Student: A phenylalanine stands out at one end of a long, mostly helical site on our target, a methyl-accepting transducer domain-containing protein from Bacillales.

The target sequence is: MEDGLDLAKQQVSAMDATTVSFQVIDEKVKYIVNQLQQLTQDMNISQEKSGRVLQSVENISAVTQQSAAGSEEISASTLEQQQAFDSSRIKVKHLMQIANELHSQLERFKLHDESTRLN

The starting minibinder, built from two helices, is: GAKPALKKISKKVDEEDEILERLKKKKHKLVKKLEESDDKAQKNPNPDTIDEAFKVIAELNKVIYKLFIAKKKIFKVYERLIKEKKKPAAPSA

Structure prediction before any mutation:
């Protein structure tokens, strides 16, 4: 009789610890996912600033002309980084689509989980 | 079982969060440097100021790319957490 009760208590305690571990990790991930939405906007703003400065510096480089050798080196480096920038922009769009899909699944998960656990 | 997998996921979340925060700080510093180098190139256009501005643009784009990679890794970790929650708890036999 007591051994069966002790085993039941151990099983309940093990289930509680597992549930708490899920909740803690779930809270960490939900927090980070929300921060990633803000980060994505900030990254887009930073990319726009980088693009505006690139155009501004290209205009200056073209006007000065006296920096012909330096301008060629800067232009070559800028083209390589512009390709990386464009690749990053495409990857941002793709990651935004993935993030929106996962966030939508997370929102359904949060609503389902809250509905189940509010009692 | 599920508890070792959850600990592995939690450790990965913490690692990726540290990387993310470090890259965010580096990005903020580079945005400030971008503004400074742009101002210098506008006020004193010469090969050195123009080259510095292009180099800062390149470095900022690299950090932004690394931030997108870190973001993708975090979503992969979240996907693993979802899969771990979807696994039925091994039925108590």
């Amino acid at each position: 009789m007591e051994d069966g009760l002790d085993l039941a208590k151990q099983q309940v305690s093990a289930m509680d610890a597992t549930t708490v571990s899920f909740q803690v990790i779930d809270e960490k991930v939900k927090y980070i996912v929300n921060q990633l939405q803000q980060l994505t906007q900030d990254m887009n703003i930073s990319q726009e600033k980088s693009g505006r400065v690139l155009q501004s510096v290209e205009n200056i480089s073209a006007v000065t002309q006296q920096s012909a050798a330096g301008s060629e080196e800067i232009s070559a480096s800028t083209l390589e980084q512009q390709q990386a920038f464009d690749s990053s922009r495409i990857k941002v769009k793709h990651l935004m689509q993935i993030a929106n899909e996962l966030h939508s699944q997370l929102e359904r998960f949060k609503l389902h989980d809250e509905s189940t656990r509010l009692n | 079982g599920a508890k070792p997998a959850l600990k592995k996921i939690s450790k990965k979340v913490d690692e990726e969060d540290e990387i993310l925060e470090r890259l965010k700080k580096k990005k903020h510093k580079l945005v400030k440097k971008l503004e400074e180098s742009d101002d210098k190139a506008q006020k004193n256009p010469n090969p050195d100021t123009i080259d510095e501005a292009f180099k800062v643009i390149a470095e900022l784009n690299k950090v932004i790319y690394k931030l997108f990679i870190a973001k993708k890794k975090i979503f992969k970790v979240y996907e693993r957490l979802i899969k771990e929650k979807k696994k039925p708890a091994a039925p108590s036999a």

How are substitutions in the binder judged?

Tutor: All structures and effects on binding here are computed by a model, not measured. Each design is compared with the template, the best binder so far.

Student: What does K3Q do? Binder Lys3, in helix 1, has no lasting contact with the target.

Tutor: Computed binding is essentially unchanged, so the template stays. Gln3 finds no steady partner either, and binder Lys27 loses its salt bridge to target Asp42.

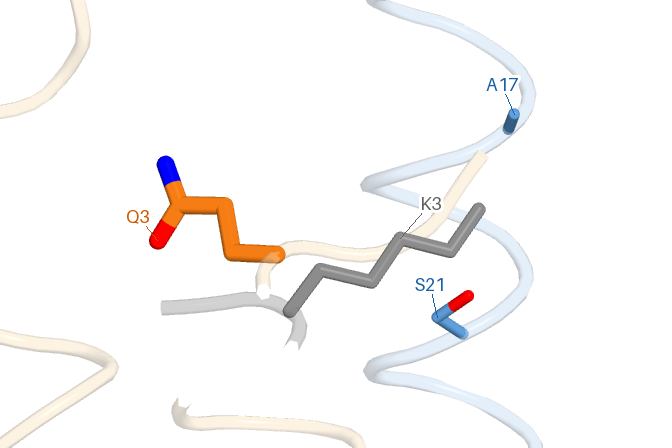
K3Q near target Ala17 and Ser21, with the old side chain gray, the new one orange and target residues blue. These views use one predicted model apiece and draw its polar contacts as dashes; the text goes by what most predictions agree on, which may be fewer bonds.

Student: And L81Y? Leu81, in helix 2, lies against target Phe22, Ile25, Asp26 and Val29.

Tutor: It is predicted to boost binding, and this design becomes the template. The pose shifts, and Tyr81 keeps those neighbors while adding a hydrogen bond to Asp26. Tyrosine probably suits this patch because its ring covers the hydrophobic part while its hydroxyl reaches the acid.

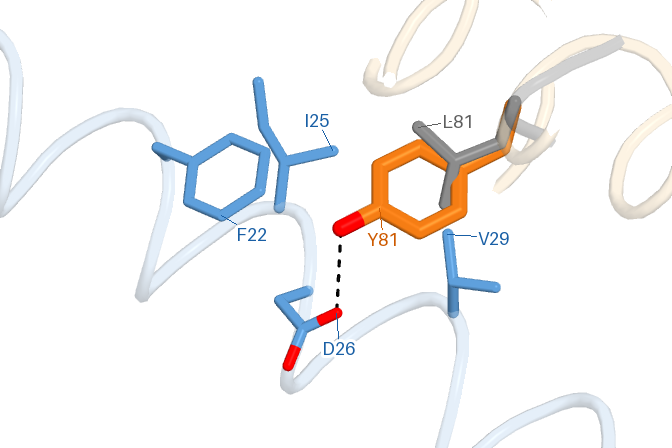
L81Y with target Phe22, Ile25, Asp26 and Val29, the old binder overlaid on the new pose.

Student: What about A53Y with L60Y? Ala53 rests on target Val57, and Leu60 grazes target Ser46 and Ser50.

Tutor: Computed binding goes down sharply, and the binder cannot be placed reliably. Two large rings may not fit between the closely spaced helices.

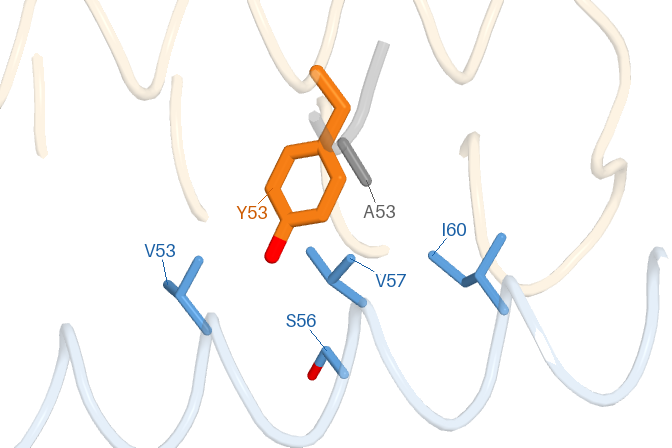
A53Y with target Val53, Ser56, Val57 and Ile60.

Student: Suppose we combine H28F, L34R and Q42E. His28 has no steady partner, Leu34 touches target Lys49 and Val53, and Gln42 touches target Ile60 and hydrogen-bonds to Ser56.

Tutor: The combination is predicted to diminish binding greatly, leaving no trustworthy pose. New charges beside hydrophobic target residues could be responsible.

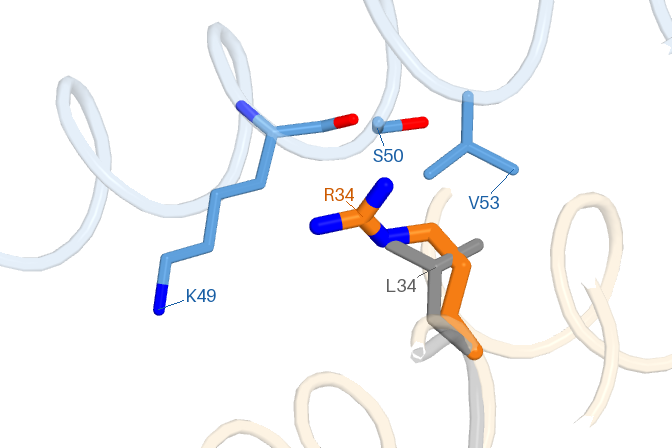
L34R overlaid on the template's pose, with target Lys49, Ser50 and Val53.

Student: How does K85R fare? Lys85 leans on target Phe22 and forms a salt bridge with Asp26.

Tutor: Computed binding goes down. The pose shifts, but Arg85 keeps both interactions, so the contacts do not explain the loss.

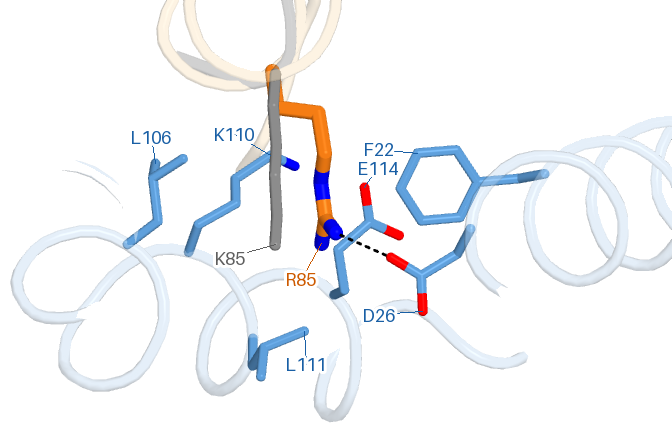
K85R with target Phe22 and Asp26, the old binder overlaid on the new pose.

Student: Next come D38N, I57R and L67M. Asp38 touches target Val53, Ile57 meets target Val53 and Leu54, and Leu67 meets target Leu39 and Met43.

Tutor: Computed binding goes down steeply, with no dependable pose. I suspect the arginine's charge among hydrophobic side chains, though the three effects cannot be separated.

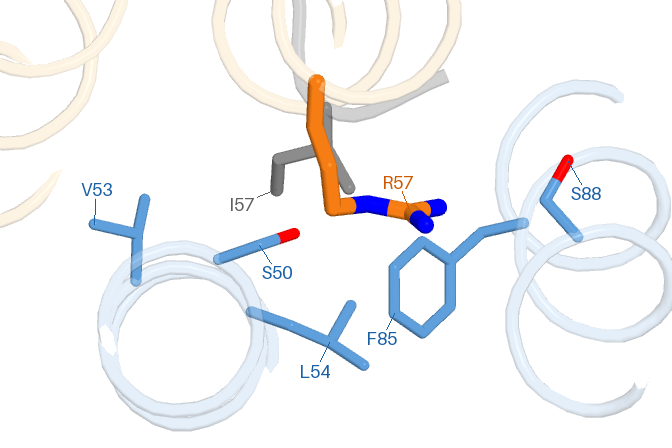
I57R overlaid on the template's pose, with target Val53, Leu54 and Phe85.

Student: What of E21T with Y81K? Glu21 hydrogen-bonds to target Gln35, and Tyr81 covers the patch around target Phe22 and Asp26.

Tutor: The pair is predicted to diminish binding severely. The pose shifts, and neither new residue holds a contact. Given the earlier gain from Tyr81, losing its ring and hydroxyl probably contributes.

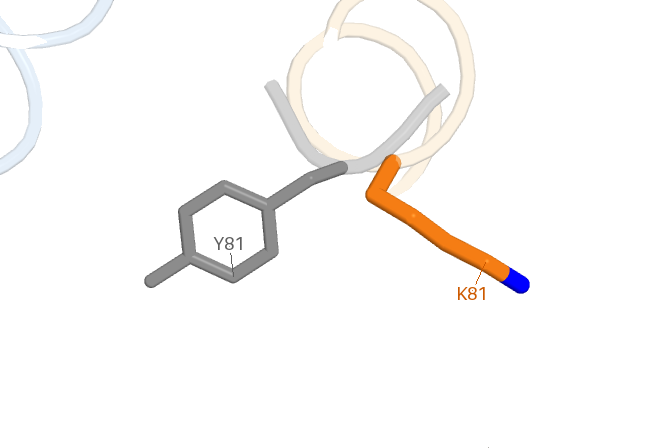
Y81K, the old binder overlaid on the new pose, with no target residue near enough to draw.

Student: And Y65K with K85R? Tyr65 has no stable contact in this template, while Lys85 meets target Phe22 and Asp26.

Tutor: Computed binding goes down. Lys65 only brushes target Leu95, and Arg85 keeps the salt bridge but leaves Phe22. K85R was unfavorable alone, so it may account for this.

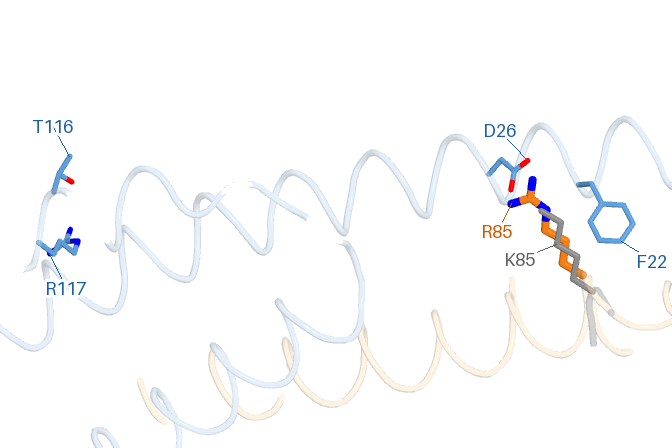
K85R with target Phe22, Asp26, Thr116 and Arg117.

Student: Consider I50L, I57Y and I64L. On the target, Ile50 touches Ile60 and Ser61, Ile57 touches Val53 and Leu54, and Ile64 touches Ser46 and Gln47.

Tutor: Together they are predicted to diminish binding greatly, and the placement becomes uncertain. All three remain largely hydrophobic, so shape and size may matter here.

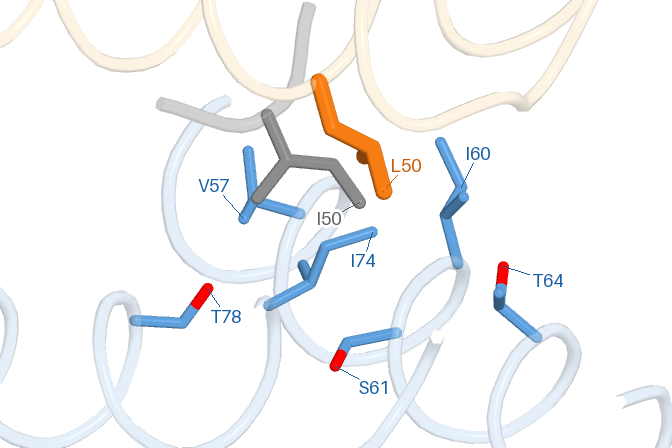
I50L with target Val57, Ile60, Ser61 and Thr64.

Student: What happens with L20M and L67K? Both leucines contact target Leu39, and Leu67 also reaches target Met43.

Tutor: Computed binding goes far down, and no reliable pose emerges. Lysine plausibly fits this greasy patch poorly, although Met20 may share the blame.

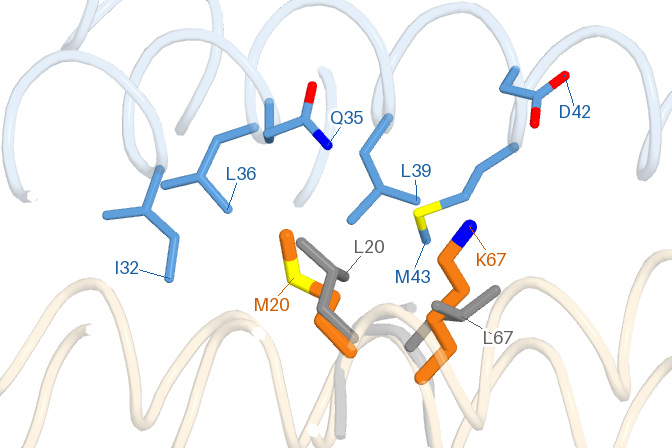
L67K and L20M overlaid on the template's pose, with target Leu36, Leu39 and Met43.

Student: How about K24V? Lys24 also lies against target Leu39.

Tutor: It is predicted to diminish binding. Val24 hardly reaches Leu39, though binder Phe68 gains contact with target Ala99. Lysine's long hydrocarbon stem probably spans a gap that valine cannot.

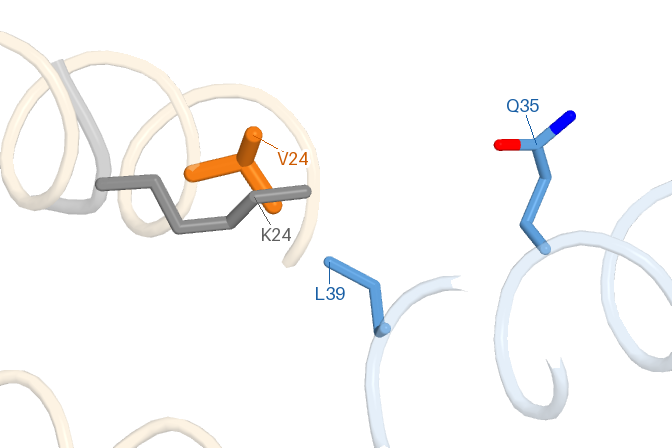
K24V with target Gln35 and Leu39.

Student: Now take K3R, I50Y and D51S. Lys3 skims target Thr18, Ile50 sits on target Ile60 and Ser61, and Asp51 has no steady partner.

Tutor: Computed binding goes down sharply. Arg3 and Ser51 hold no contacts, but Tyr50 keeps its neighbors and adds target Val57 and a hydrogen bond to Thr64. Binder Ala53 loses Val57, so the ring may disturb nearby packing, but the contacts hardly explain so large a drop.

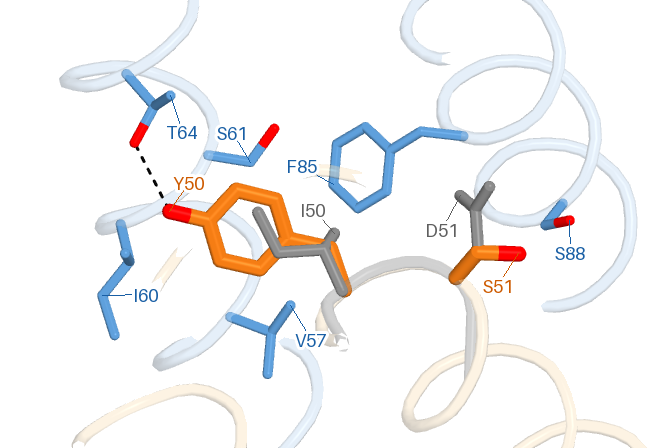
I50Y and D51S with target Val57, Ile60, Ser61 and Thr64, the old binder overlaid on the new pose.

Student: And D14Q with L34F? Asp14 forms a salt bridge with target Lys28, and Leu34 rests on target Lys49 and Val53.

Tutor: This design is predicted to diminish binding greatly, and its pose is unresolved. Removing the charge pair, crowding the interface with a ring, or both could be the cause.

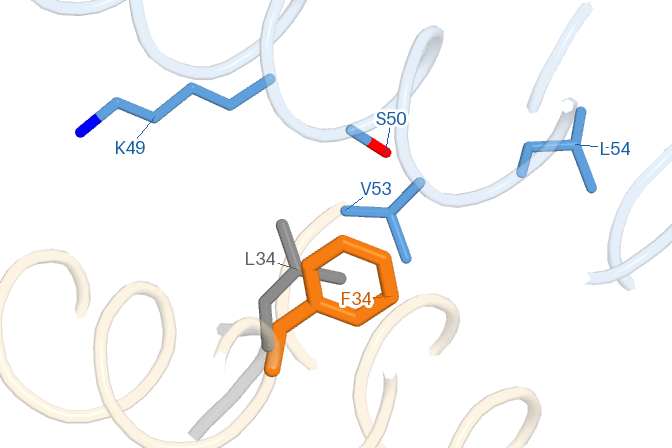
L34F overlaid on the template's pose, with target Lys49, Ser50, Val53 and Leu54.

Student: What do L60A and Y65F do? Leu60 lightly touches target Ser46 and Ser50, and Tyr65 lacks a lasting contact.

Tutor: Computed binding goes down steeply. Phe65 gains target Leu95 and Ile98, but Ala60 has no steady contact and binder Leu34 loses target Lys49. Leu60 may be a well-sized filler, since designs with a larger or smaller residue both suffer, though neither changes it alone.

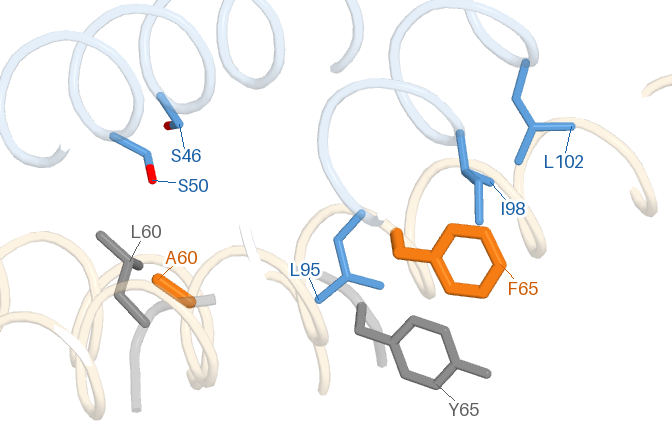
Y65F and L60A with target Ser46, Ser50, Leu95 and Ile98.

Student: What about E21I, A41L and I50V? Glu21 hydrogen-bonds to target Gln35, Ala41 grazes target Ile60, and Ile50 meets target Ile60 and Ser61.

Tutor: They are predicted to diminish binding. Leu41 settles on target Val57 and Ile60, but Val50 only brushes them and Ile21 loses the hydrogen bond. Neighboring contacts also drop out, so the losses seem to outweigh the new packing.

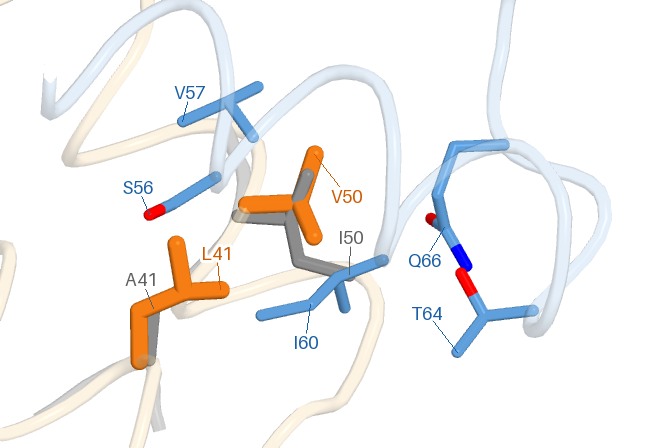
I50V and A41L with target Val57 and Ile60, the old binder overlaid on the new pose.

Student: Suppose we combine K3Q, D38E and Y78F. Lys3 skims target Thr18, Asp38 touches target Val53, and Tyr78 lies on target Val29 and Val33.

Tutor: Computed binding goes up, and all three join Tyr81 in the template. In a shifted pose, Gln3 brushes target Ala17 and Thr18, Glu38 adds a hydrogen bond to target Ser56, and Phe78 adds target Ile32 and Leu102. Glutamate's longer reach and a fully nonpolar ring may both help. K3Q alone made little difference earlier.

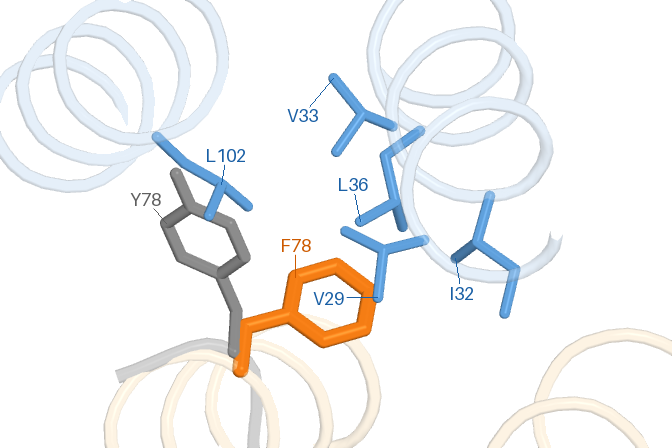
Y78F with target Val29, Ile32, Val33 and Leu102, the old binder overlaid on the new pose.

Student: And V13L with F75Y? Val13 just reaches target Lys28 and Ile32, while Phe75 contacts target Leu36, Leu95 and Ala99.

Tutor: The pair is predicted to boost binding, and both are kept. Leu13 sits against Ile32, Tyr75 retains the same partners, and binder Phe78 gains target Leu36. The longer leucine may close a gap, but neither substitution is tested alone.

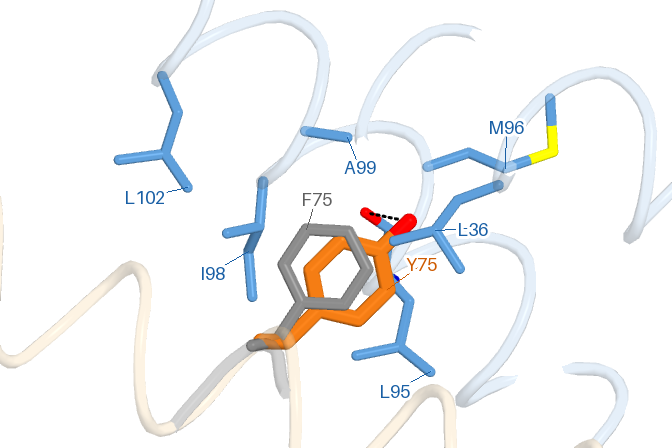
F75Y with target Leu36, Leu95, Ala99 and Leu102.

Student: Which design comes out best overall?

Tutor: That one, carrying K3Q, V13L, D38E, F75Y, Y78F and L81Y. Its computed binding is far above the starting design's, and its interface is predicted with confidence.

Its sequence is: GAQPALKKISKKLDEEDEILERLKKKKHKLVKKLEESEDKAQKNPNPDTIDEAFKVIAELNKVIYKLFIAKKKIYKVFERYIKEKKKPAAPSA

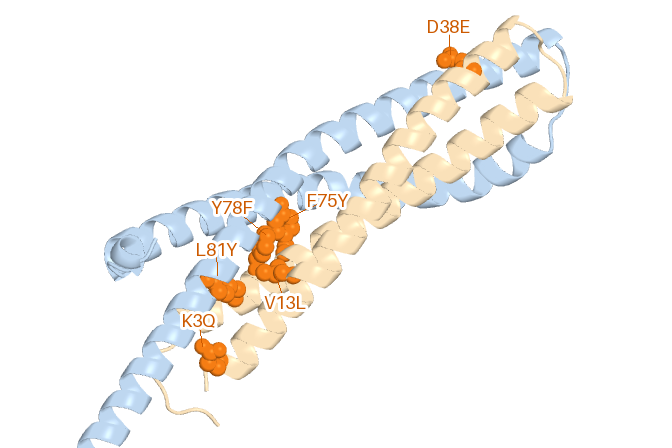
The final complex, with the target pale blue, the binder pale orange and side chains that differ from the start as orange spheres.

Student: So what does this target want from a binder?

Tutor: The predictions favor a long hydrophobic face with polar partners along its edges. The clearest case is binder Tyr81, whose ring covers the target's Phe22 patch and whose hydroxyl can reach Asp26. Nearby, they favor aromatic rings at binder positions 75 and 78 and leucine at 13, around target Ile32 and Leu36, though these come from combined substitutions.

Further along, the best design retains aliphatic binder residues Leu20, Leu34, Ile50, Ile57, Leu60, Ile64 and Leu67, with a small Ala53. At the edges, binder Asp14 pairs with target Lys28, binder Glu38 and Gln42 with target Ser56, and binder Lys85 with target Asp26.

Single substitutions argue against valine at binder position 24 and arginine at 85. More tentatively, the combined ones argue against positive charges at 34, 57, 67 and 81, and bulky rings at 34, 50, 53, 57 and 60. The predictions favor side chains sized to fit each spot over ones that simply touch more of the target.